# Mutating a minibinder against glycine cleavage system H protein

The target is the lipoyl-binding domain of glycine cleavage system H protein from Acinetobacter baylyi.

Target sequence: LIVTGISDHAQDALGDLVYVEVPEVGSHMTAGTQAGVVESVKTASDIHAPVSGTVVEVNTALEDDPDFINDEPYGKGWIYKMK

Starting binder, the first template: SHYYPVGDIRVKFEGITKEEVEELLKLFEKRVSEELKPYHFKMSQVLLKLADGEKVSKKEEKIFEESANKLMEDESLRREIQFFINLFEYLKNR

Co-folded model of the target and the binder:
Amino acid sequence: LIVTGISDHAQDALGDLVYVEVPEVGSHMTAGTQAGVVESVKTASDIHAPVSGTVVEVNTALEDDPDFINDEPYGKGWIYKMK
Amino acid sequence: SHYYPVGDIRVKFEGITKEEVEELLKLFEKRVSEELKPYHFKMSQVLLKLADGEKVSKKEEKIFEESANKLMEDESLRREIQFFINLFEYLKNR
């Protein structure tokens, strides 16, 4: 099981996030394809799959609390799981 | 609980199994050119040995590194090779 998110450096560069689009559970990803979107007050950025695989879980808490990515990028700020 | 970078993405491996490693390598093989498949095979054999819980020798570590470097000559594979380098480090240290 592979838990993915964005790095601390990436969240800092983007600034406070206001919107996150998570991938759909069951989606088959090819490495480098768009798995989701993160959006700050400054800009929006695509999140790309690190490896080919299938999405098995998404972090639905980010719908209400996208700033978990800013506050805990390695904790509550996880975005999706794949295998 | 270690996190590994892949570009702007970070990953954490949770309870990754040999079967999951096998499937990841199989999916990756589909993107590897025929010329580079021998290096995919060599890299895979080392990763699967580690995934099975066995230790690898320094010679096997060198084989992994050389195979990964050869695969990275295809720039389209660099993200995936970074992922497998991270998986190698995780499996070696768990």

All structures and outcomes here come from computed predictions of the interface, not from measurements.

## Variant 1

Introduced together into the binder, p.Arg10Ile, p.Lys12Trp, p.Arg79Ile and p.Phe83Val compromise its predicted affinity. In the template, Arg10 and Lys12 of strand 2 form backbone hydrogen bonds with target Gly5 and Val3. On helix 4, Phe83 covers target Ile2 and Val51, while Arg79 only grazes the surface. The variant cannot be placed reliably, so no single mutation can be blamed.

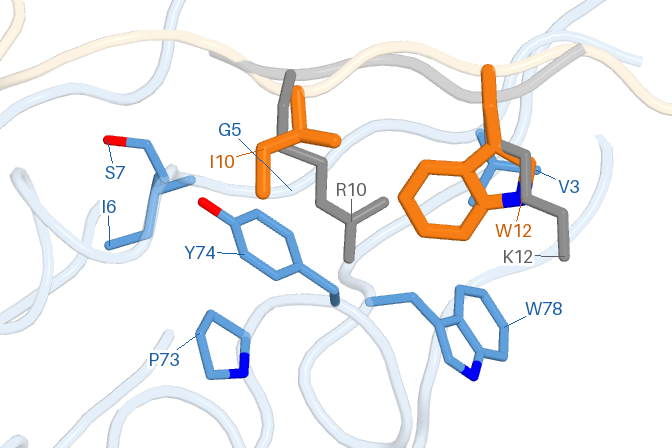
Binder mutations p.Arg10Ile and p.Lys12Trp, with old side chains in gray, new ones in orange and target residues, including Val3, Gly5 and Tyr74, in blue. Dashes in these pictures mark polar contacts in a single prediction; the discussion ignores those that don't recur across predictions.

## Variant 2

Carrying p.Asp8Asn, p.Ile9Asn, p.Arg10Thr and p.Glu14Phe, the binder is predicted to bind less well than the template. These positions run into and along strand 2, where Ile9 rests against target Ile47 and Pro50. A polar asparagine may suit that nonpolar patch poorly, but no dependable complex emerges to show it.

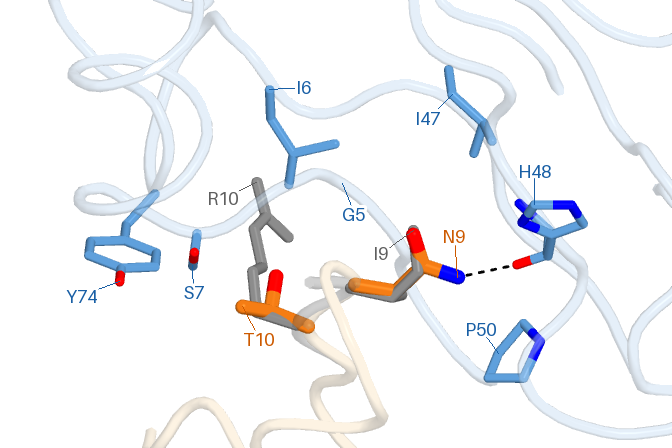
Mutations p.Arg10Thr and p.Ile9Asn beside target Gly5, Ile47, Pro50 and Tyr74.

## Variant 3

The p.Glu20Trp variant is set against the template, and its modelled binding is inferior. Glu20, on binder helix 1, hydrogen-bonds to the backbone of target Leu1. Tryptophan cannot accept a hydrogen bond as a carboxylate does, a plausible cause, although the variant's binding mode is uncertain.

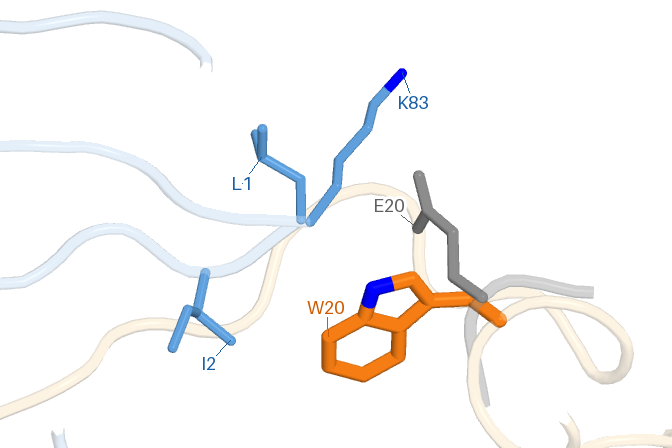
Mutation p.Glu20Trp beside target Leu1, Ile2 and Lys83.

## Variant 4

Prediction places p.Glu20Phe below the template, again without a well-defined complex. Phenylalanine has no polar group to offer the backbone of target Leu1. Both aromatic replacements suggest that binder position 20 needs its hydrogen bond, has little room for a ring, or both.

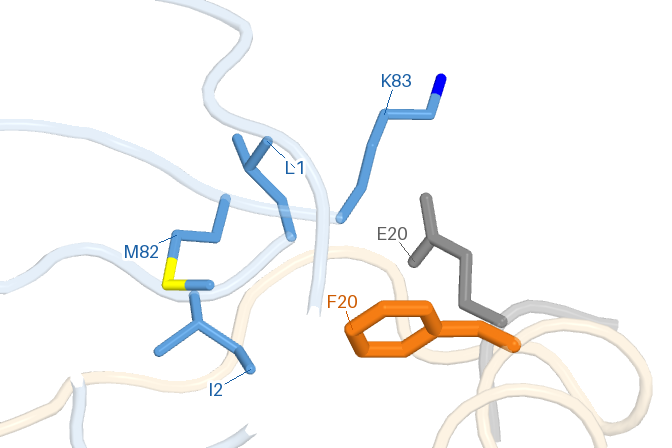
Mutation p.Glu20Phe with target Leu1, Ile2, Met82 and Lys83.

## Variant 5

Together, p.Leu24Ala, p.Leu27Tyr, p.Arg31Leu and p.Glu80Asn give a lower computed affinity. On the template's helix 1, Leu24 meets target Ile2 and Val51, Leu27 meets target His28 and Ser52, and Arg31 is marginal. Glu80, on helix 4, touches target Ala31. Alanine at 24 may leave a hydrophobic gap, but the variant's contacts are unresolved.

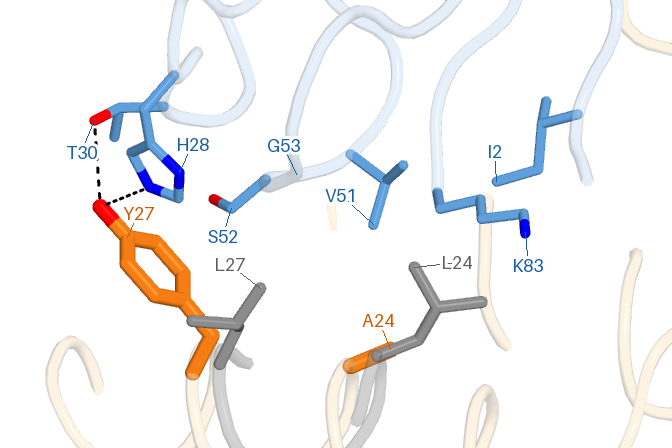
Mutations p.Leu27Tyr and p.Leu24Ala near target Ile2, His28, Val51 and Ser52.

## Variant 6

With p.Asp8Thr and p.Ile9Phe, the binder is impaired in predicted binding relative to the template. Its loop residue Asp8 pairs through the backbone with target Ser7, and Ile9 lies against target Ile47 and Pro50. A branched threonine could strain the loop, or the ring could fit poorly; the model is too uncertain to decide.

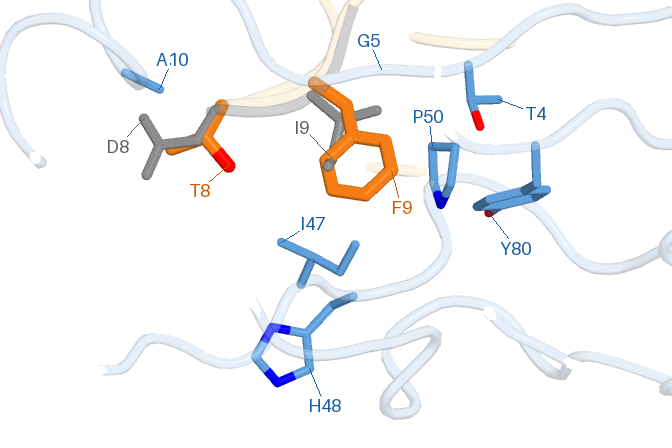
Mutations p.Ile9Phe and p.Asp8Thr with target Ala10, Ile47, His48 and Pro50.

## Variant 7

Compared with the template, the variant bearing p.Glu80Tyr and p.Phe84Trp has inferior predicted binding. The original helix 4 residues contact target Ala31 and Val51, respectively. Enlarging both may crowd these small side chains, though there is no trustworthy structure to inspect.

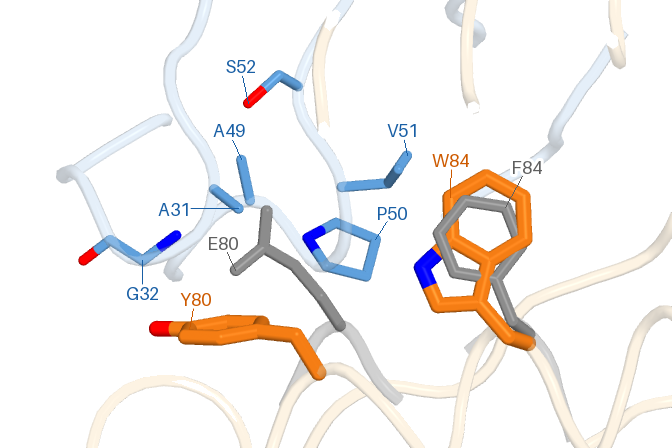
Mutations p.Glu80Tyr and p.Phe84Trp near target Ala31, Pro50 and Val51.

## Variant 8

Modelling places p.Arg79Met above the template. On binder helix 4, Arg79 only brushes target His48, Ala49 and Pro50, whereas methionine settles against Pro50. A flexible, uncharged chain probably suits the nonpolar proline ring better. Although binder Ile9 loses contact with target Ile47, this variant becomes the template.

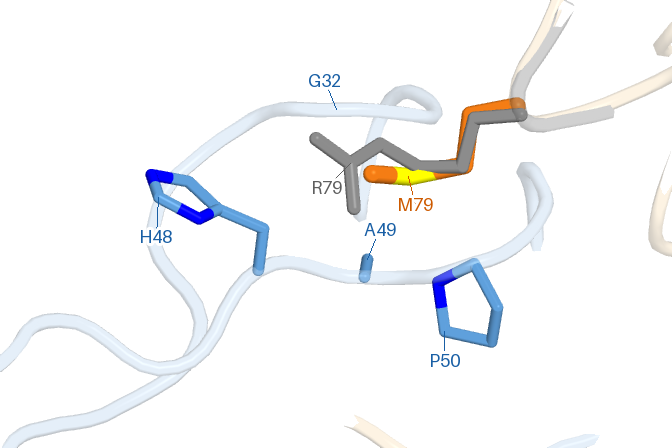
Mutation p.Arg79Met beside target His48, Ala49 and Pro50.

## Variant 9

Introducing p.Arg10Leu, p.Val11Lys, p.Glu14Phe and p.Leu27Arg severely compromises the expected affinity. In the template's strand 2, Arg10 and Glu14 pair with target Gly5 and Leu1, and Val11 sits against target Ile2 and Pro50; Leu27 of helix 1 touches target Ser52. No credible complex is obtained, but placing a lysine charge in the nonpolar site of Val11 is a likely liability.

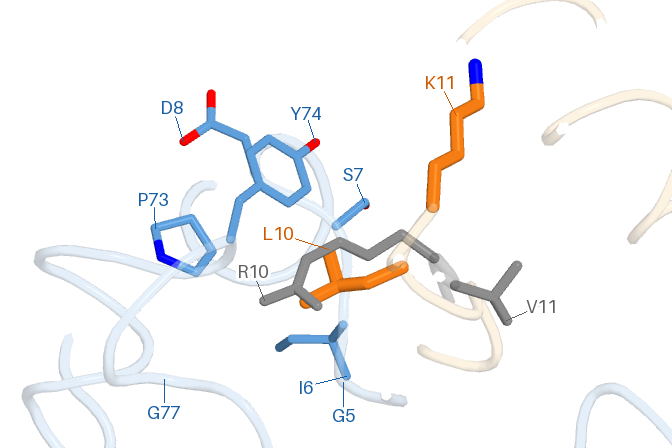
Mutations p.Arg10Leu and p.Val11Lys with target Gly5, Ile6, Pro73 and Tyr74.

## Variant 10

Carrying p.Lys12Glu and p.Met79Leu, the binder is predicted to bind more weakly than the template, and its placement becomes unclear. Glutamate could in principle keep the backbone bond from binder position 12 to target Val3, and leucine remains nonpolar near target Pro50. The old contacts therefore do not explain the loss.

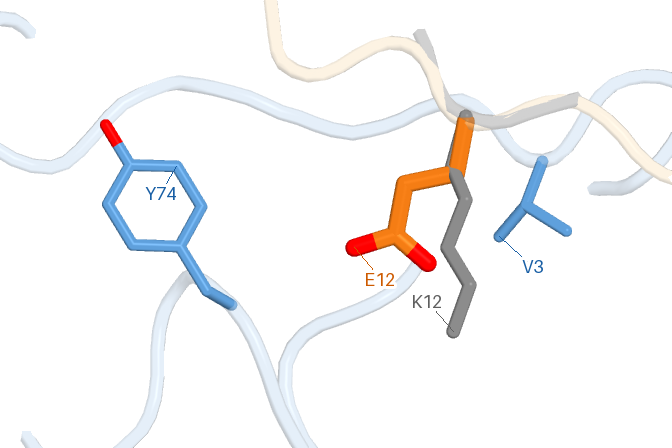
Mutation p.Lys12Glu beside target Val3 and Tyr74.

## Variant 11

The variant combining p.Asp8Ser, p.Lys12Asn, p.Gly15Ile and p.Ile16Tyr is set against the template, and its computed binding is far inferior. Binder Asp8 and Lys12 pair with target Ser7 and Val3, while loop residues Gly15 and Ile16 hardly reach target Leu1. Replacing glycine may restrict the loop after strand 2, a conjecture in the absence of a reliable complex.

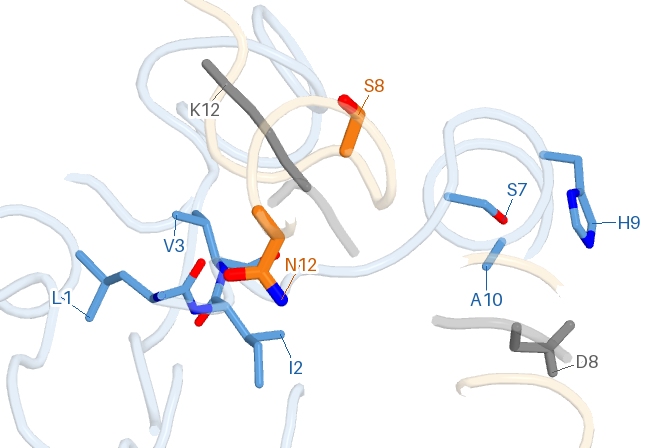
Mutations p.Asp8Ser and p.Lys12Asn, superimposed on the template's pose, with target Val3, Ser7 and Ala10.

## Variant 12

Prediction ranks p.Arg31Glu with p.Gln45Asn above the template. On binder helix 1, Arg31 skims target Thr30, Ala31 and Ser52, whereas glutamate hydrogen-bonds to Ser52. Binder Glu14 also gains a salt bridge to target Lys81. Position 45, on helix 2, has no persistent target contact before or after, so Glu31 is the likelier contributor, though it is not tested alone here. Both mutations enter the template.

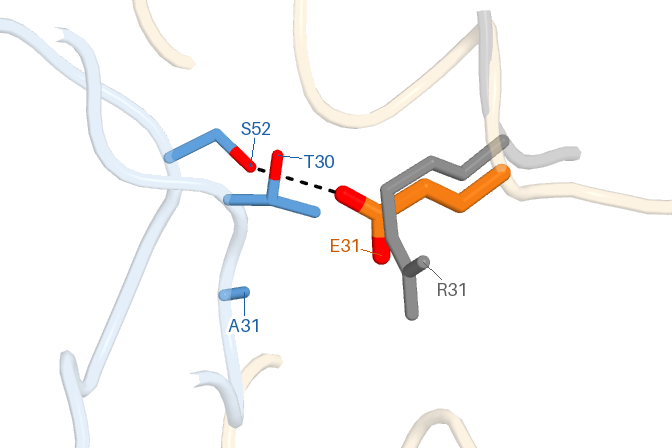
Mutation p.Arg31Glu with target Thr30, Ala31 and Ser52.

## Variant 13

Introduced together, p.Arg10Phe, p.Phe13Val, p.Glu20Leu and p.Phe83Leu give a much lower predicted affinity and no settled binding mode. Binder Phe13 and Phe83 both cover target Ile2, so smaller residues may loosen that packing. Leucine at 20 also cannot keep the side-chain hydrogen bond to target Leu1. The effect of phenylalanine at 10 cannot be separated out.

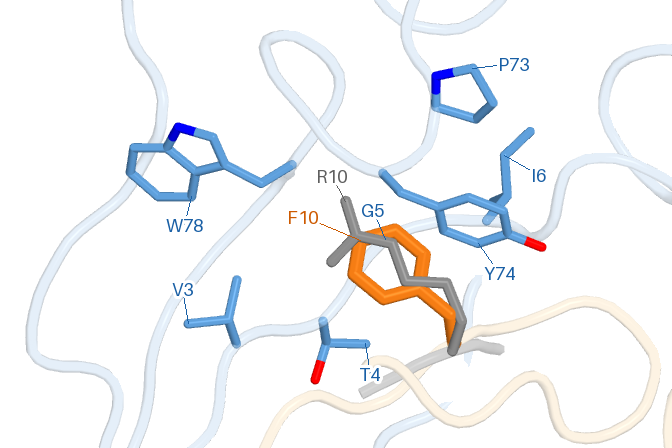
Mutation p.Arg10Phe near target Val3, Pro73, Tyr74 and Trp78.

## Variant 14

With p.Ile9Phe alone, the binder is impaired in modelled binding. Isoleucine contacts target Ile47 and Pro50; the ring keeps Ile47 but trades Pro50 for Ile6 and His48. Binder Ile16 gains target Ile2, yet binder Arg10, Val11 and Glu14 lose their contacts with target Ile6, Pro50 and Lys81, respectively. The larger residue seems to gain its contacts at the expense of the rest of strand 2.

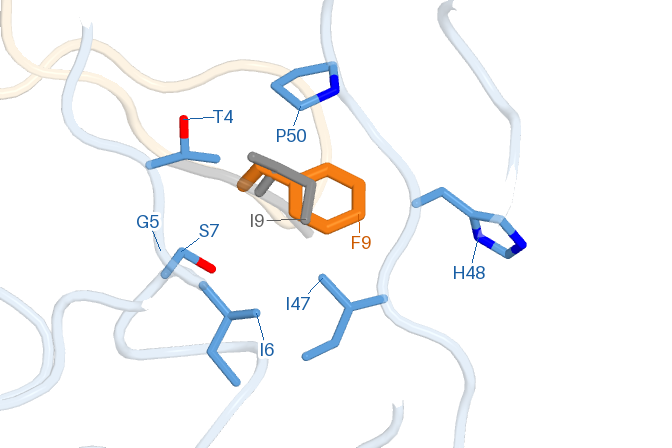
Mutation p.Ile9Phe beside target Ile6, Ile47, His48 and Pro50.

## Variant 15

Set against the template, the p.Glu31Lys variant shows inferior predicted binding. Lysine gives up the hydrogen bond to target Ser52 and scarcely reaches Ala31. Binder Glu14 and Phe84 also part from target Lys81 and Val51. Like the original arginine, this long cation appears a poorer partner for the serine than a carboxylate.

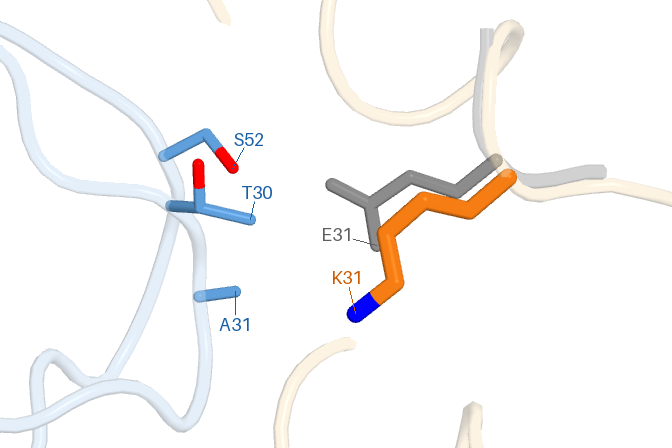
Mutation p.Glu31Lys with target Thr30, Ala31 and Ser52.

## Variant 16

Modelling places p.Arg10Trp far above the template. Like arginine, this strand 2 tryptophan hydrogen-bonds to the backbones of target Gly5 and Pro73 and lies against Gly5, Ile6 and Tyr74. It leaves target Ser7 but adds packing with Val3, Thr4, Pro73 and Trp78, plus a hydrogen bond to the Ile6 backbone. The indole probably succeeds by combining a broad nonpolar face with a hydrogen-bond donor. The mutation is carried forward.

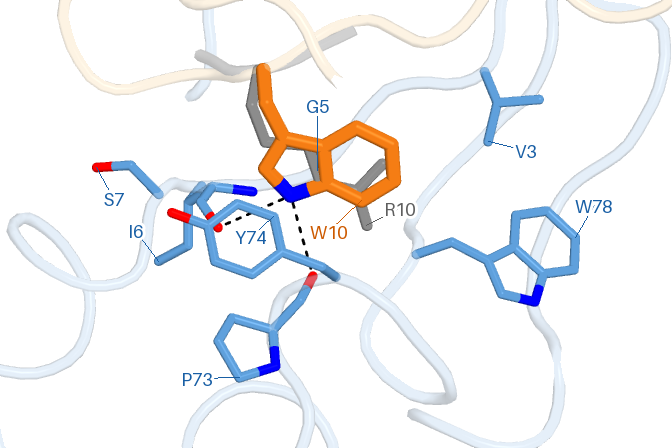
Mutation p.Arg10Trp among target Val3, Gly5, Ile6, Pro73, Tyr74 and Trp78.

## Variant 17

Introduced into helix 4, p.Glu80Leu lowers the computed affinity. Leucine touches target Ala31 and Val51 just as glutamate does, while the salt bridge from binder Glu14 to target Lys81 disappears. The local contacts do not explain the result, but a nonpolar neighborhood evidently does not guarantee a gain from a nonpolar residue.

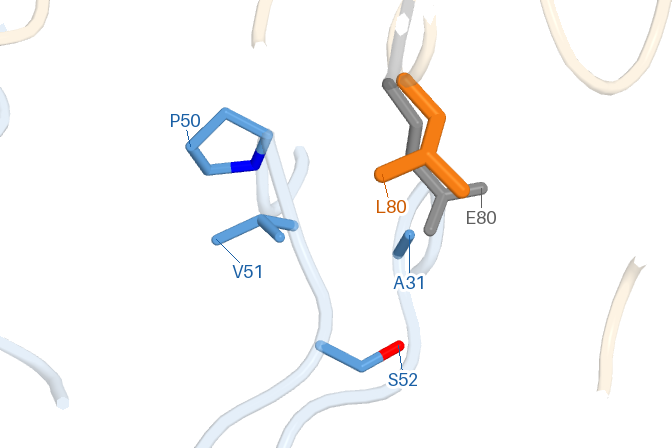
Mutation p.Glu80Leu near target Ala31, Pro50 and Val51.

## Variant 18

Carrying p.Asp8Asn, the binder is essentially unchanged in predicted binding. Either loop residue rests on target Ala10 and hydrogen-bonds to target Ser7. Those bonds use the binder's main chain, which may be why removing the charge matters little. The template keeps Asp8.

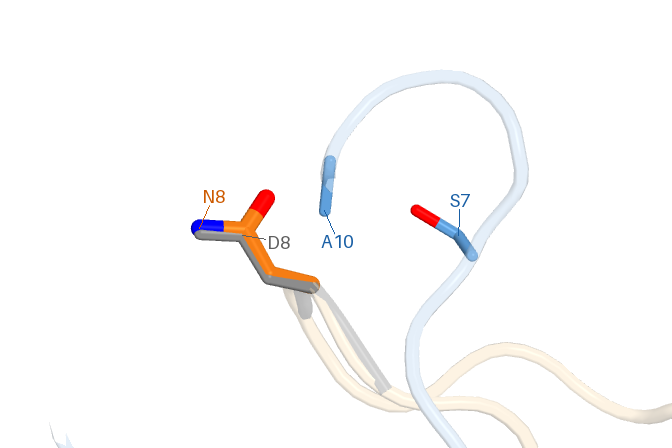
Mutation p.Asp8Asn beside target Ser7 and Ala10.

## Variant 19

The variant with p.Leu24Trp, p.Leu27Asp, p.Glu65Leu and p.Ser76Arg is compared with the template, and its predicted binding is superior. On binder helix 1, Trp24 retains target Ile2 and Val51 and also reaches Lys83, while Asp27 still touches target Ser52. Positions 65 and 76, on helices 3 and 4, have no lasting target contact in either form.

Elsewhere, binder Trp10 gains a backbone hydrogen bond to target Thr4, and binder Ile16 meets target Leu1. Binder Glu14, Glu31 and Phe84 lose their respective links to target Lys81, Ser52 and Val51. Wider coverage by Trp24 may help offset these losses, but no mutation is isolated. All four are kept.

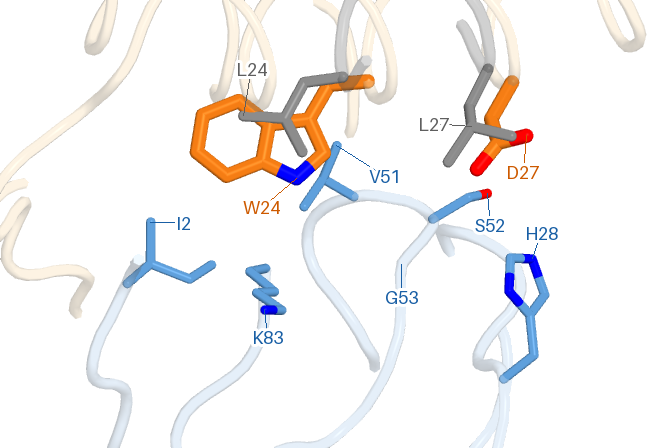
Mutations p.Leu24Trp and p.Leu27Asp with target Ile2, Val51, Ser52 and Lys83.

## What the target asks of a binder

Variant 19 is the best design, with a confidently modelled interface and far better predicted binding than the starting binder. It carries p.Arg10Trp, p.Leu24Trp, p.Leu27Asp, p.Arg31Glu, p.Gln45Asn, p.Glu65Leu, p.Ser76Arg and p.Arg79Met.

Final sequence: SHYYPVGDIWVKFEGITKEEVEEWLKDFEKEVSEELKPYHFKMSNVLLKLADGEKVSKKEEKIFLESANKLMEDERLRMEIQFFINLFEYLKNR

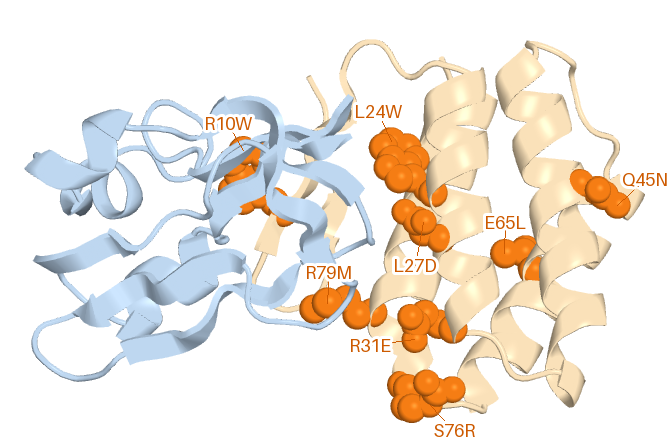
The final complex, with the target in pale blue, the binder in pale orange and side chains that differ from the start as orange spheres.

The predictions favor a binder that pairs with the target's first strand and adjoining loop through the backbones of positions 8, 10, 12 and 14. Tryptophan at 10 gives the clearest single gain, spanning that strand and target Pro73, Tyr74 and Trp78. Position 8 accepts aspartate or asparagine.

They also favor nonpolar cover over target Ile2, Pro50 and Val51, supplied by binder Ile9, Val11, Phe13, Trp24, Met79 and Phe83. Around this patch, glutamate is preferred to aromatics at 20, to leucine at 80 and to lysine at 31, although the Glu31 hydrogen bond is absent from the final model.

Single mutations further argue against phenylalanine at 9 and arginine at 79. A charge at 11, a bulky residue at 15 and smaller side chains at 13, 24 or 83 also look unfavorable, but that evidence is weaker because each appears only alongside other mutations.